Substitutions in a minibinder against a bacterial metal-binding protein

The target is a bacterial metal-binding protein with this sequence: MHPTKPRIQEIYEFAKKMNYRRLGLIFCVGLAKEAKMVSDILSNQGFDVVSVVCKVGTVPKEEIGVKEEEKIFIGQHETMCNPIAQALIVNRQKTQFNILLGLCVGHDSLFFKYAKAPTTVLAVKDRVTGHNPLAAVYTSGSYYAWINKPENK

The starting design is a 67-residue minibinder: DEFDELAEQFLEAYDKDKQSGLFVWRSDDSSESFEEFLEAVSGPAYSDLSEEMRELFIKLQKEAKLV

Predicted complex (target, then binder):
């Protein structure tokens, strides 16, 4: 394994070594352009890619938040992600290896819990750091210094 | 248990729903490009679902117990 290889290359080389053929690509709609690029890369490497978007099949929050207690669950007209459905779908499609692309905190944990095949992460969603969340950690003594402080300052 | 039963119901409905292609794109399927798939899911696709499938998606979201 070459130490200067980008993660996407490490992923498809690993999948080749494991003789996987069907890969799951689980992504957030906000990274749809990136998902296309990743799907093209993996397809060009000879894999059968099964892609599942995070918001497929979700309903508007208005239809979920029945008008009882928290009617003012703001974010009206927003659909909710369904990471459990994403996991069930890739399981039913019998993917041998899954690749997460940009699921939010918590949603990725739910996907991991319900997916049957091994799952790796290509990228996490963190737009302010260009999807490199360690950038905030590396600069927590400088640019992002406020993350080192108690919230009630 | 109840979740296993819900998951089975969801997958049975998913297999029968003519709109199942809106949720999944397969690179070895020549009938739809990835771009066509993305256009199909960019809008409110839930309106095209059967009432049964829509209810099952709602139940799955409630089971997620998101924070």
């Amino acid at each position: 394994m070459h130490p200067t290889k980008p993660r996407i290359q490490e992923i498809y080389e690993f999948a080749k070594k494991m003789n996987y053929r069907r890969l799951g690509l689980i992504f957030c709609v906000g990274l749809a352009k990136e998902a296309k690029m990743v799907s093209d890369i993996l397809s060009n490497q000879g894999f059968d890619v099964v892609s599942v978007v995070c918001k497929v099949g979700t309903v508007p929050k208005e239809e979920i938040g029945v008008k009882e207690e928290e009617k003012i669950f703001i974010g009206q007209h927003e659909t909710m992600c369904n990471p459990i459905a994403q996991a069930l779908i890739v399981n039913r499609q019998k993917t041998q290896f899954n690749i997460l692309l940009g699921l939010c905190v918590g949603h990725d944990s739910l996907f991991f819990k319900y997916a049957k095949a091994p799952t790796t992460v290509l990228a996490v969603k963190d737009r302010v750091t260009g999807h490199n969340p360690l950038a905030a950690v590396y600069t927590s003594g400088s640019y992002y210094a406020w993350i080192n402080k108690p919230e009630n300052k | 248990d109840e979740f296993d039963e819900l998951a089975e119901q969801f997958l049975e409905a998913y297999d029968k729903d003519k709109q199942s292609g809106l949720f999944v794109w397969r690179s070895d399927d020549s009938s739809e490009s990835f771009e066509e798939f993305l256009e199909a899911v960019s809008g409110p696709a839930y309106s095209d679902l059967s009432e049964e499938m829509r209810e099952l998606f709602i139940k799955l979201q409630k089971e997620a117990k998101l924070v």

Every structure and binding effect described here is predicted by computer rather than measured.

The first candidate changes the binder by V24->G, L49->R and R54->Y, and its predicted binding is far lower than that of the starting design. Originally, loop residue L49 rests against target G57, while V24 and R54 only graze the target. The candidate has no reliable bound structure, so the loss cannot be traced to a particular contact. The starting design remains the template, the best design so far, on which each candidate is built and against which it is judged.

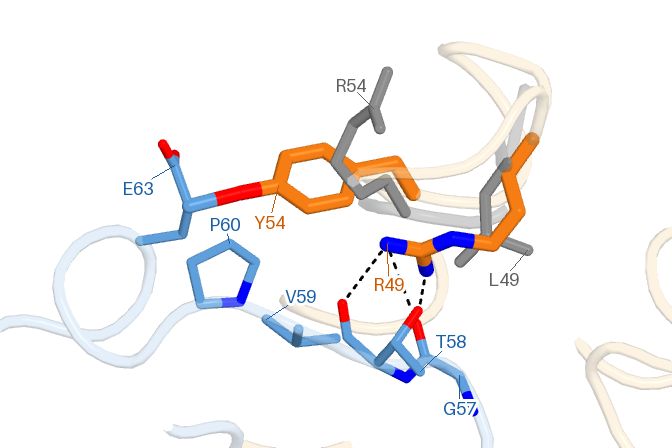
R54->Y and L49->R near target G57, V59 and E63, with old side chains gray, new ones orange and target residues blue. The close-ups each come from a single predicted structure, whose polar contacts are dashed; only those that persist from model to model count as bonds in the text.

Carrying A7->R in its first helix, the binder is predicted to bind better than the template. Both alanine and arginine touch target L88. The long hydrocarbon stem of arginine may cover the leucine more fully than a methyl group can, although no new partner appears to explain the gain. R7 enters the template.

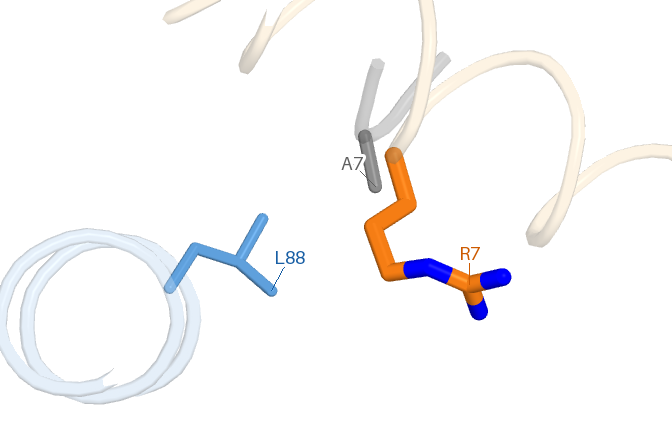
A7->R beside target L88.

The joint effect of W25->Y, S27->P and Q61->I is to boost predicted binding. In the loop after the first helix, Y25 keeps the main-chain hydrogen bond to target S51 and leans on that residue instead of K36. P27 stays against target V49 but gives up the serine's hydrogen bonds to V49 and S43. In the third helix, I61 trades a hydrogen bond to the backbone of target M80 for packing against it, while still touching V59, I64 and N82. This largely nonpolar patch plausibly suits isoleucine, but the credit cannot be divided. All three substitutions are kept.

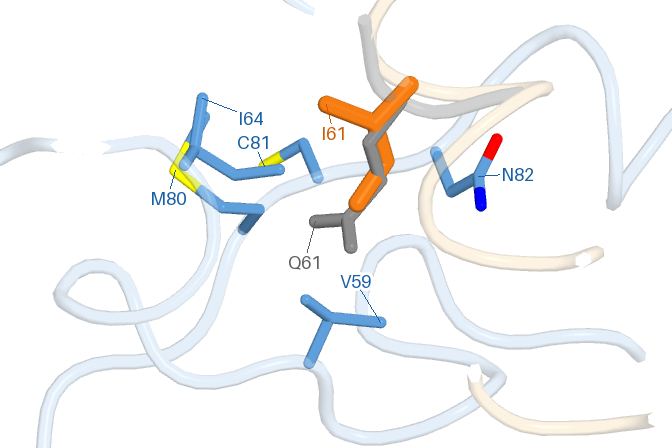
Q61->I among target V59, I64, M80 and N82.

The variant with S42->L and Y46->F is expected to bind far less tightly than the template. Beforehand, S42 in the second helix only brushes target H77, whereas loop residue Y46 lies across target T58, V59, P60 and E63, with a backbone hydrogen bond to T58. No dependable complex emerges to show whether the added bulk or the missing hydroxyl is responsible. The pair is set aside.

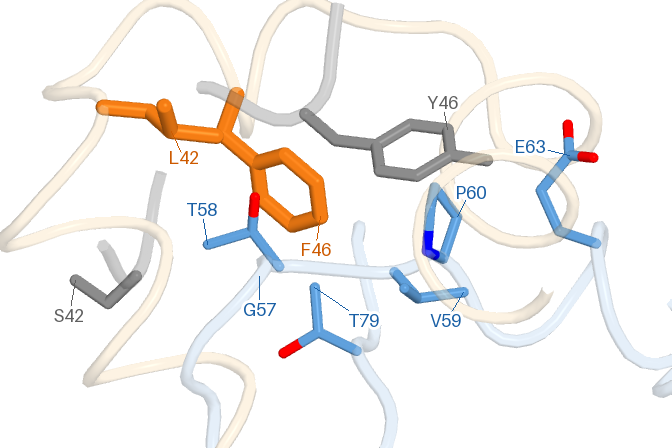
Y46->F and S42->L, laid onto the template's pose near target T58, V59, P60 and E63.

For V24->Y alone, predicted binding is far lower. The template's valine touches target V50, just beside the main-chain pairing of binder Y25 with target S51. With tyrosine, the binder finds no convincing placement, which suggests that a large ring fits poorly where the two backbones come together. Valine stays.

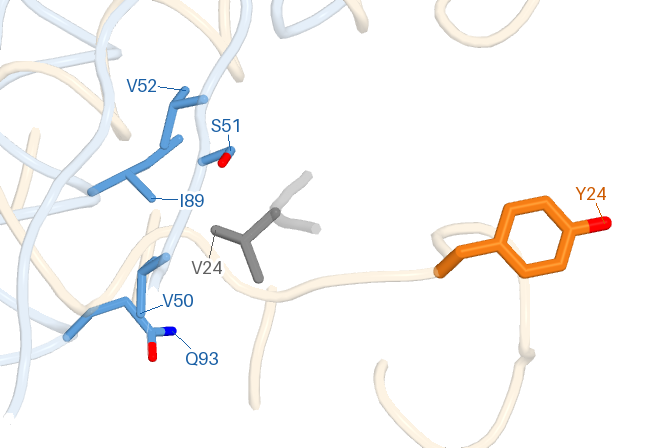
V24->Y, laid onto the template's pose near target V50, V52, I89 and Q93.

Carrying E35->D, Y46->F, F57->L and V67->Q, the binder is computed to bind better than the template. D35 in the second helix meets target K36, and the terminal Q67 lies against target L110 and hydrogen-bonds to K113, where neither predecessor has a steady contact. L57 in the third helix exchanges target V56 and A85 for V59, keeping G57 and a backbone hydrogen bond to N82. F46 preserves the tyrosine's contacts, so the hydroxyl seems dispensable and S42->L becomes the likelier cause of the earlier loss. All four pass into the template.

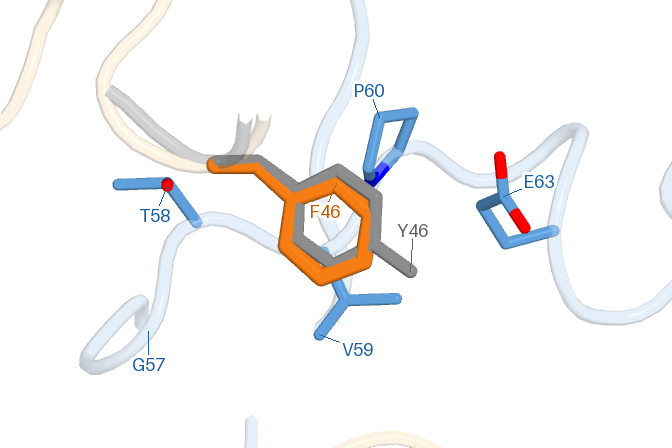
Y46->F against target T58, V59, P60 and E63.

What F10->L does is sharply reduce predicted binding. From the first helix, phenylalanine reaches target L88 and I89, while leucine hardly reaches L88. Binder E63 also loses contact with target I84. Since both side chains are hydrophobic, the ring's length and breadth are probably what count. The template keeps F10.

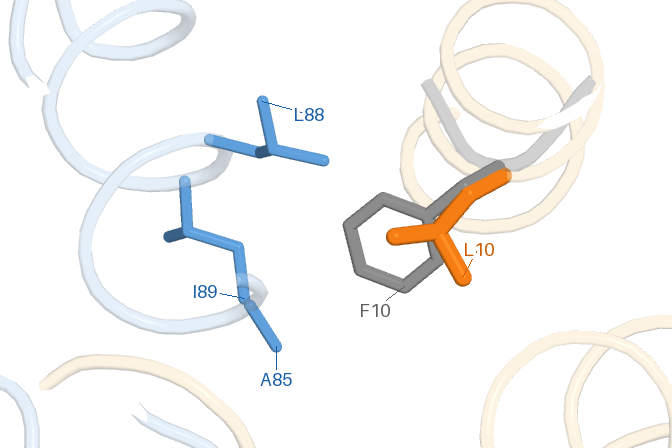
F10->L facing target A85, L88 and I89.

The variant with R26->N and L38->M is expected to bind more tightly than the template. Loop residue R26 forms a salt bridge with target D48 and touches V50, but it also sits near the positive target R22. Asparagine hydrogen-bonds to D48 without a charge, which may relieve that repulsion. In the second helix, the more flexible M38 meets target F27 and A32 just as leucine does. Nearby, binder F34 shifts from target A35 and S39 to A32, and binder D35 leaves target K36. Either substitution could supply the gain, and both are carried forward.

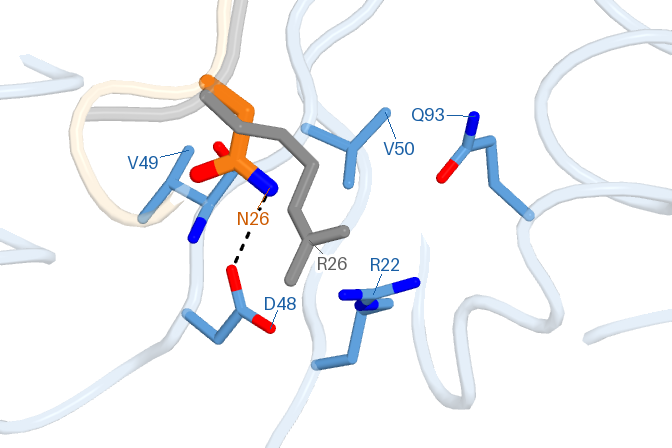
R26->N near target R22, D48 and V50.

For D28->R, F37->Y and I58->V, predicted binding is about steady. R28 removes a negative charge from beside target D48 and hydrogen-bonds to the backbone of G46. Y37 gains packing and a hydrogen bond with target V53, while the shorter V58 keeps target I64 but loses E63. Gains and losses may cancel, or the new bonds may be worth little more than bonds to water. The template is unchanged.

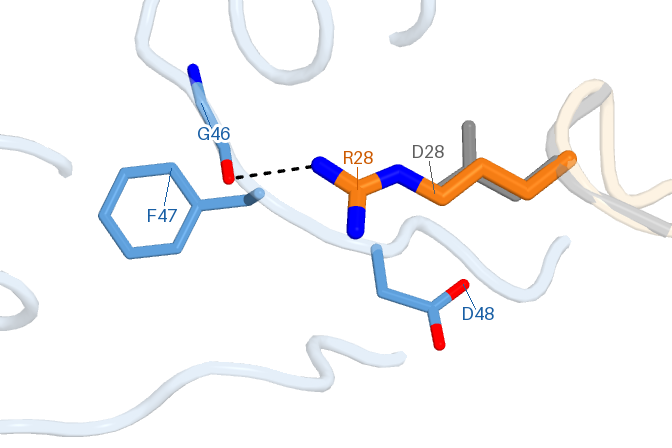
D28->R beside target G46, F47 and D48.

Carrying F3->Q, Y14->N, L57->M and I61->M, the binder is predicted to bind far worse than the template. In the template's first helix, F3 covers target I84 and Y114, and Y14 covers target I89 and R92 while hydrogen-bonding to Q93. Binder L57 and I61 both meet target V59 and N82. Replacing two rings with polar amides plausibly strips away useful packing, but without a trustworthy complex the methionines cannot be cleared. None is kept.

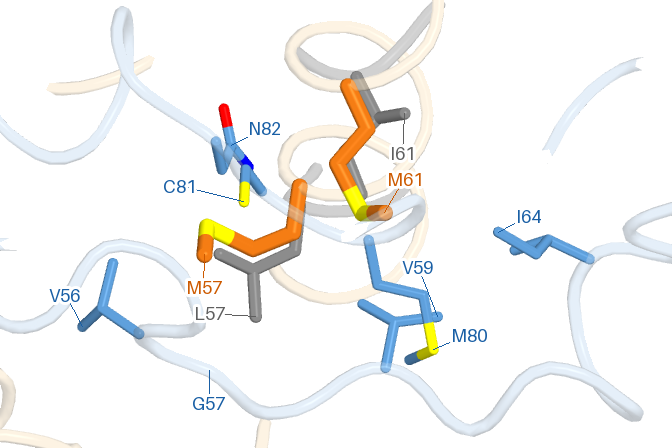
I61->M and L57->M near target G57, V59, I64, M80 and N82.

Together, D4->R, Y14->M and D28->R greatly reduce modelled binding. Position 4 has no lasting contact in either form. M14 retains target I89 but loses R92 and the hydrogen bond to Q93, and binder L57 loses its backbone bond to target N82. R28 bonds to the target backbone at G46 and F47, and binder D29 gains a salt bridge with target R22, without making up the difference. Because D28->R also occurs in a neutral candidate, the missing tyrosine is the likelier cause. The template stands.

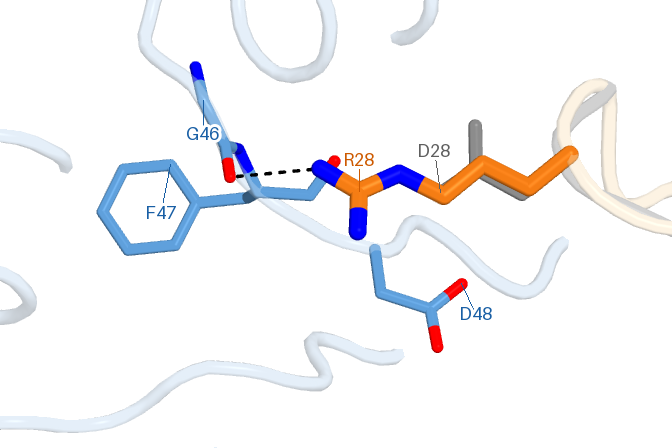
D28->R with the target segment G46, F47 and D48.

The variant with N26->Q, D28->E and F34->W is expected to bind much less tightly than the template. Q26 keeps the hydrogen bond to target D48 and adds packing with D48 and V50, while E28 leaves a negative charge near D48. W34 retains target F27, A32 and K36 and adds A35. These contacts do not explain the loss, though three enlarged side chains may crowd the interface. The candidate is dropped.

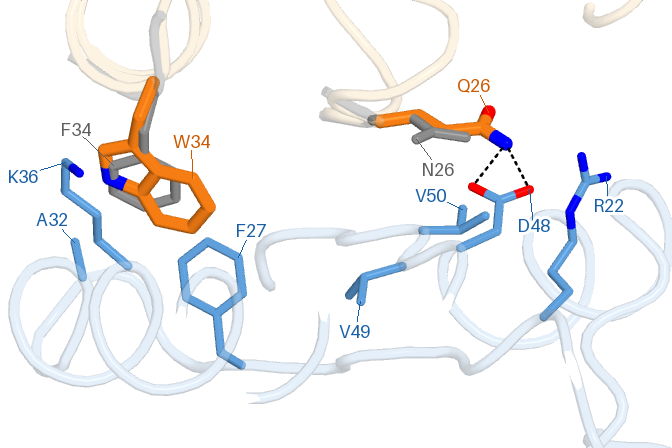
F34->W and N26->Q near target F27, A32, K36, D48 and V50.

For D29->E, computed binding is essentially steady. The loop aspartate scarcely reaches target R22. The longer glutamate forms a salt bridge with it but also approaches the negative target D48, so attraction and repulsion may offset each other. D29 remains.

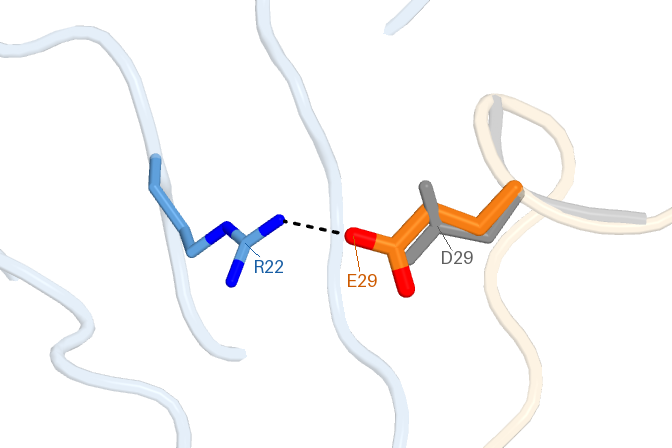
D29->E beside target R22.

Carrying F3->L, L49->H and L60->Q, the binder is predicted to bind far worse than the template. The original F3 contacts target I84 and Y114, L49 contacts target G57, and L60 in the third helix contacts target A85 and L88. A smaller side chain at the first site and more polar ones at the others could each weaken nonpolar packing, but the candidate's placement is too uncertain to tell. All three are discarded.

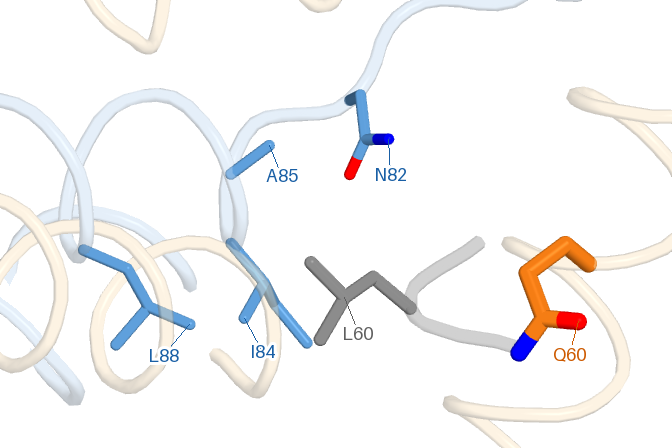
L60->Q, laid onto the template's pose near target I84, A85 and L88.

The effect of Y14->M, V24->Y, N26->R and A64->G is a large fall in predicted binding. In the template, Y14 engages target I89, R92 and Q93, and the other three meet target V50, D48 and I84, respectively. The candidate settles into no clear binding mode. V24->Y is damaging by itself and could suffice, although the others may contribute. The template is retained.

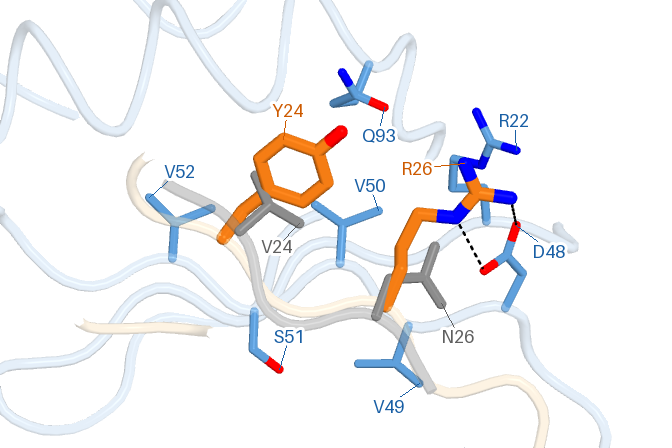
N26->R and V24->Y near target R22, D48, V50 and Q93.

The variant with Y14->S, F46->K and L60->H is expected to bind far less tightly than the template. Serine lacks the ring that spans target I89 and R92, lysine replaces the ring lying over target V59 and P60, and histidine brings polarity toward target A85 and L88. Loss of hydrophobic contact is a reasonable reading, though there is no reliable complex to confirm it. Nothing is carried forward.

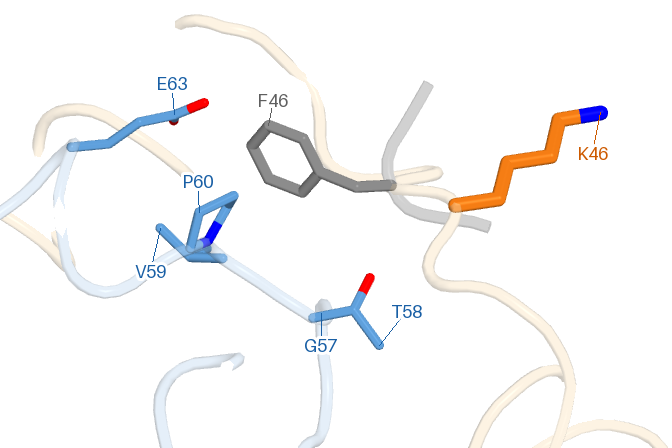
F46->K near target T58, V59, P60 and E63.

For R7->I, D15->W, A45->Y and A64->V, predicted binding is much lower. I7 still meets target L88, and Y45 only skims the surface. W15 gives up the salt bridge with target R92 and spreads over I89, R92 and Q93, the very residues that binder Y14 now loses. V64 reaches beyond target I84 to P83 and L110, and the binder shifts on the target. The added bulk appears to displace established contacts, and the template stays as it is.

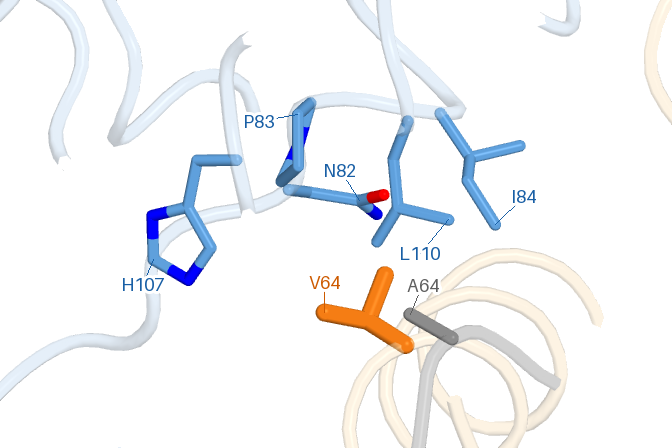
A64->V among target P83, I84 and L110.

Carrying D28->F, F34->L, I58->T and E63->Y, the binder is modelled as binding far worse than the template. F28 loses touch with target D48, L34 leaves target F27 and picks up K33, and T58 loses target I64, while Y63 keeps target I84. The binder moves, and its residues 24 to 26 lose their contact with target V50 and their hydrogen bonds to S51 and D48. That disruption may explain the loss, but no single substitution can be blamed. The candidate is set aside.

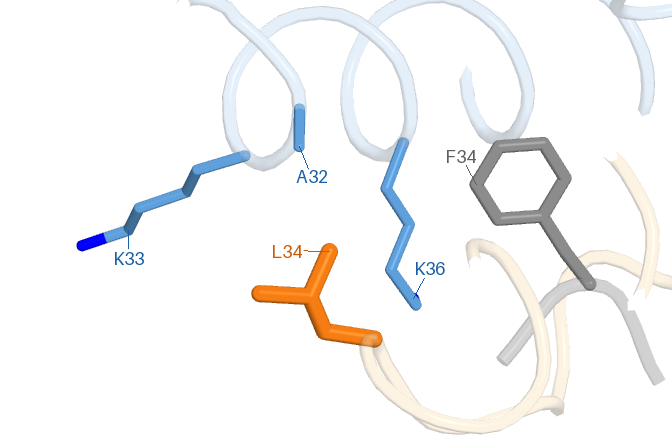
F34->L near target A32, K33 and K36, with the template laid onto the candidate's pose.

What V24->H does is greatly reduce predicted binding. Histidine keeps the contact with target V50 and extends to Q93, but the binder shifts, and its F34 and M38 both come away from target F27. As with tyrosine, a ring here seems hard to accommodate, in this case at the cost of packing in another part of the interface. Valine is retained.

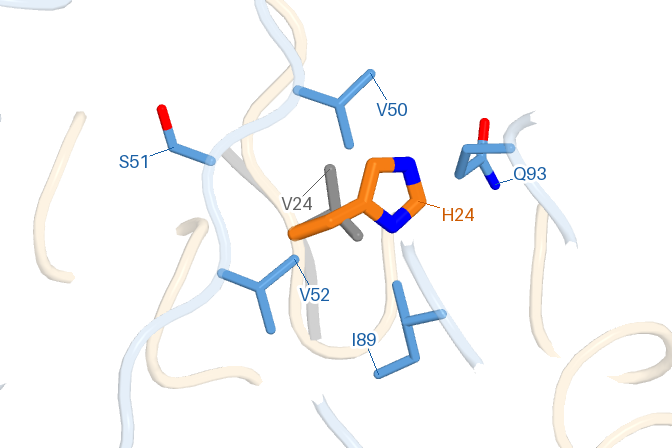
V24->H near target V50, V52, I89 and Q93.

The best design overall is the template that emerges from R26->N and L38->M, which also carries A7->R, W25->Y, S27->P, E35->D, Y46->F, F57->L, Q61->I and V67->Q. It is predicted to bind far better than the starting design, with a confidently modelled interface.

Its sequence is: DEFDELREQFLEAYDKDKQSGLFVYNPDDSSESFDEFMEAVSGPAFSDLSEEMRELLIKLIKEAKLQ

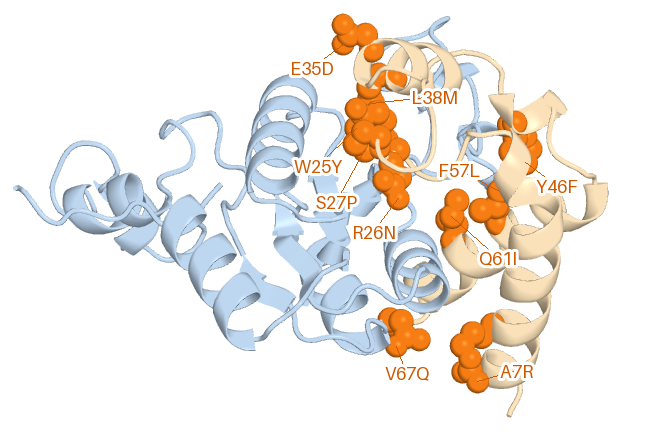
The final complex, with the target pale blue, the binder pale orange and side chains that differ from the start as orange spheres.

Against this target, the predictions favor broad nonpolar contact edged with a few polar bonds. Along the target helix from I84 to Q93, they favor aromatic binder residues at 3, 10 and 14, with the clearest evidence for F10, together with arginine at 7, leucine at 60 and an aspartate at 15 facing target R92. Around target V59, the favored design places an aromatic ring at 46 and aliphatic side chains at 57 and 61, and it covers target F27 and A32 with F34 and M38. Beside the target strand from D48 to S51, it has a compact valine at 24, a main-chain hydrogen bond at 25 and a neutral asparagine at 26. Many of these preferences rest on grouped substitutions and are less certain for that reason.

The predictions disfavor a ring at binder position 24, leucine at 10, and combinations that make the nonpolar contacts polar or add enough bulk to move the binder. New polar contacts from positions 28 and 29, near the opposing charges of target R22 and D48, bring no evident predicted benefit.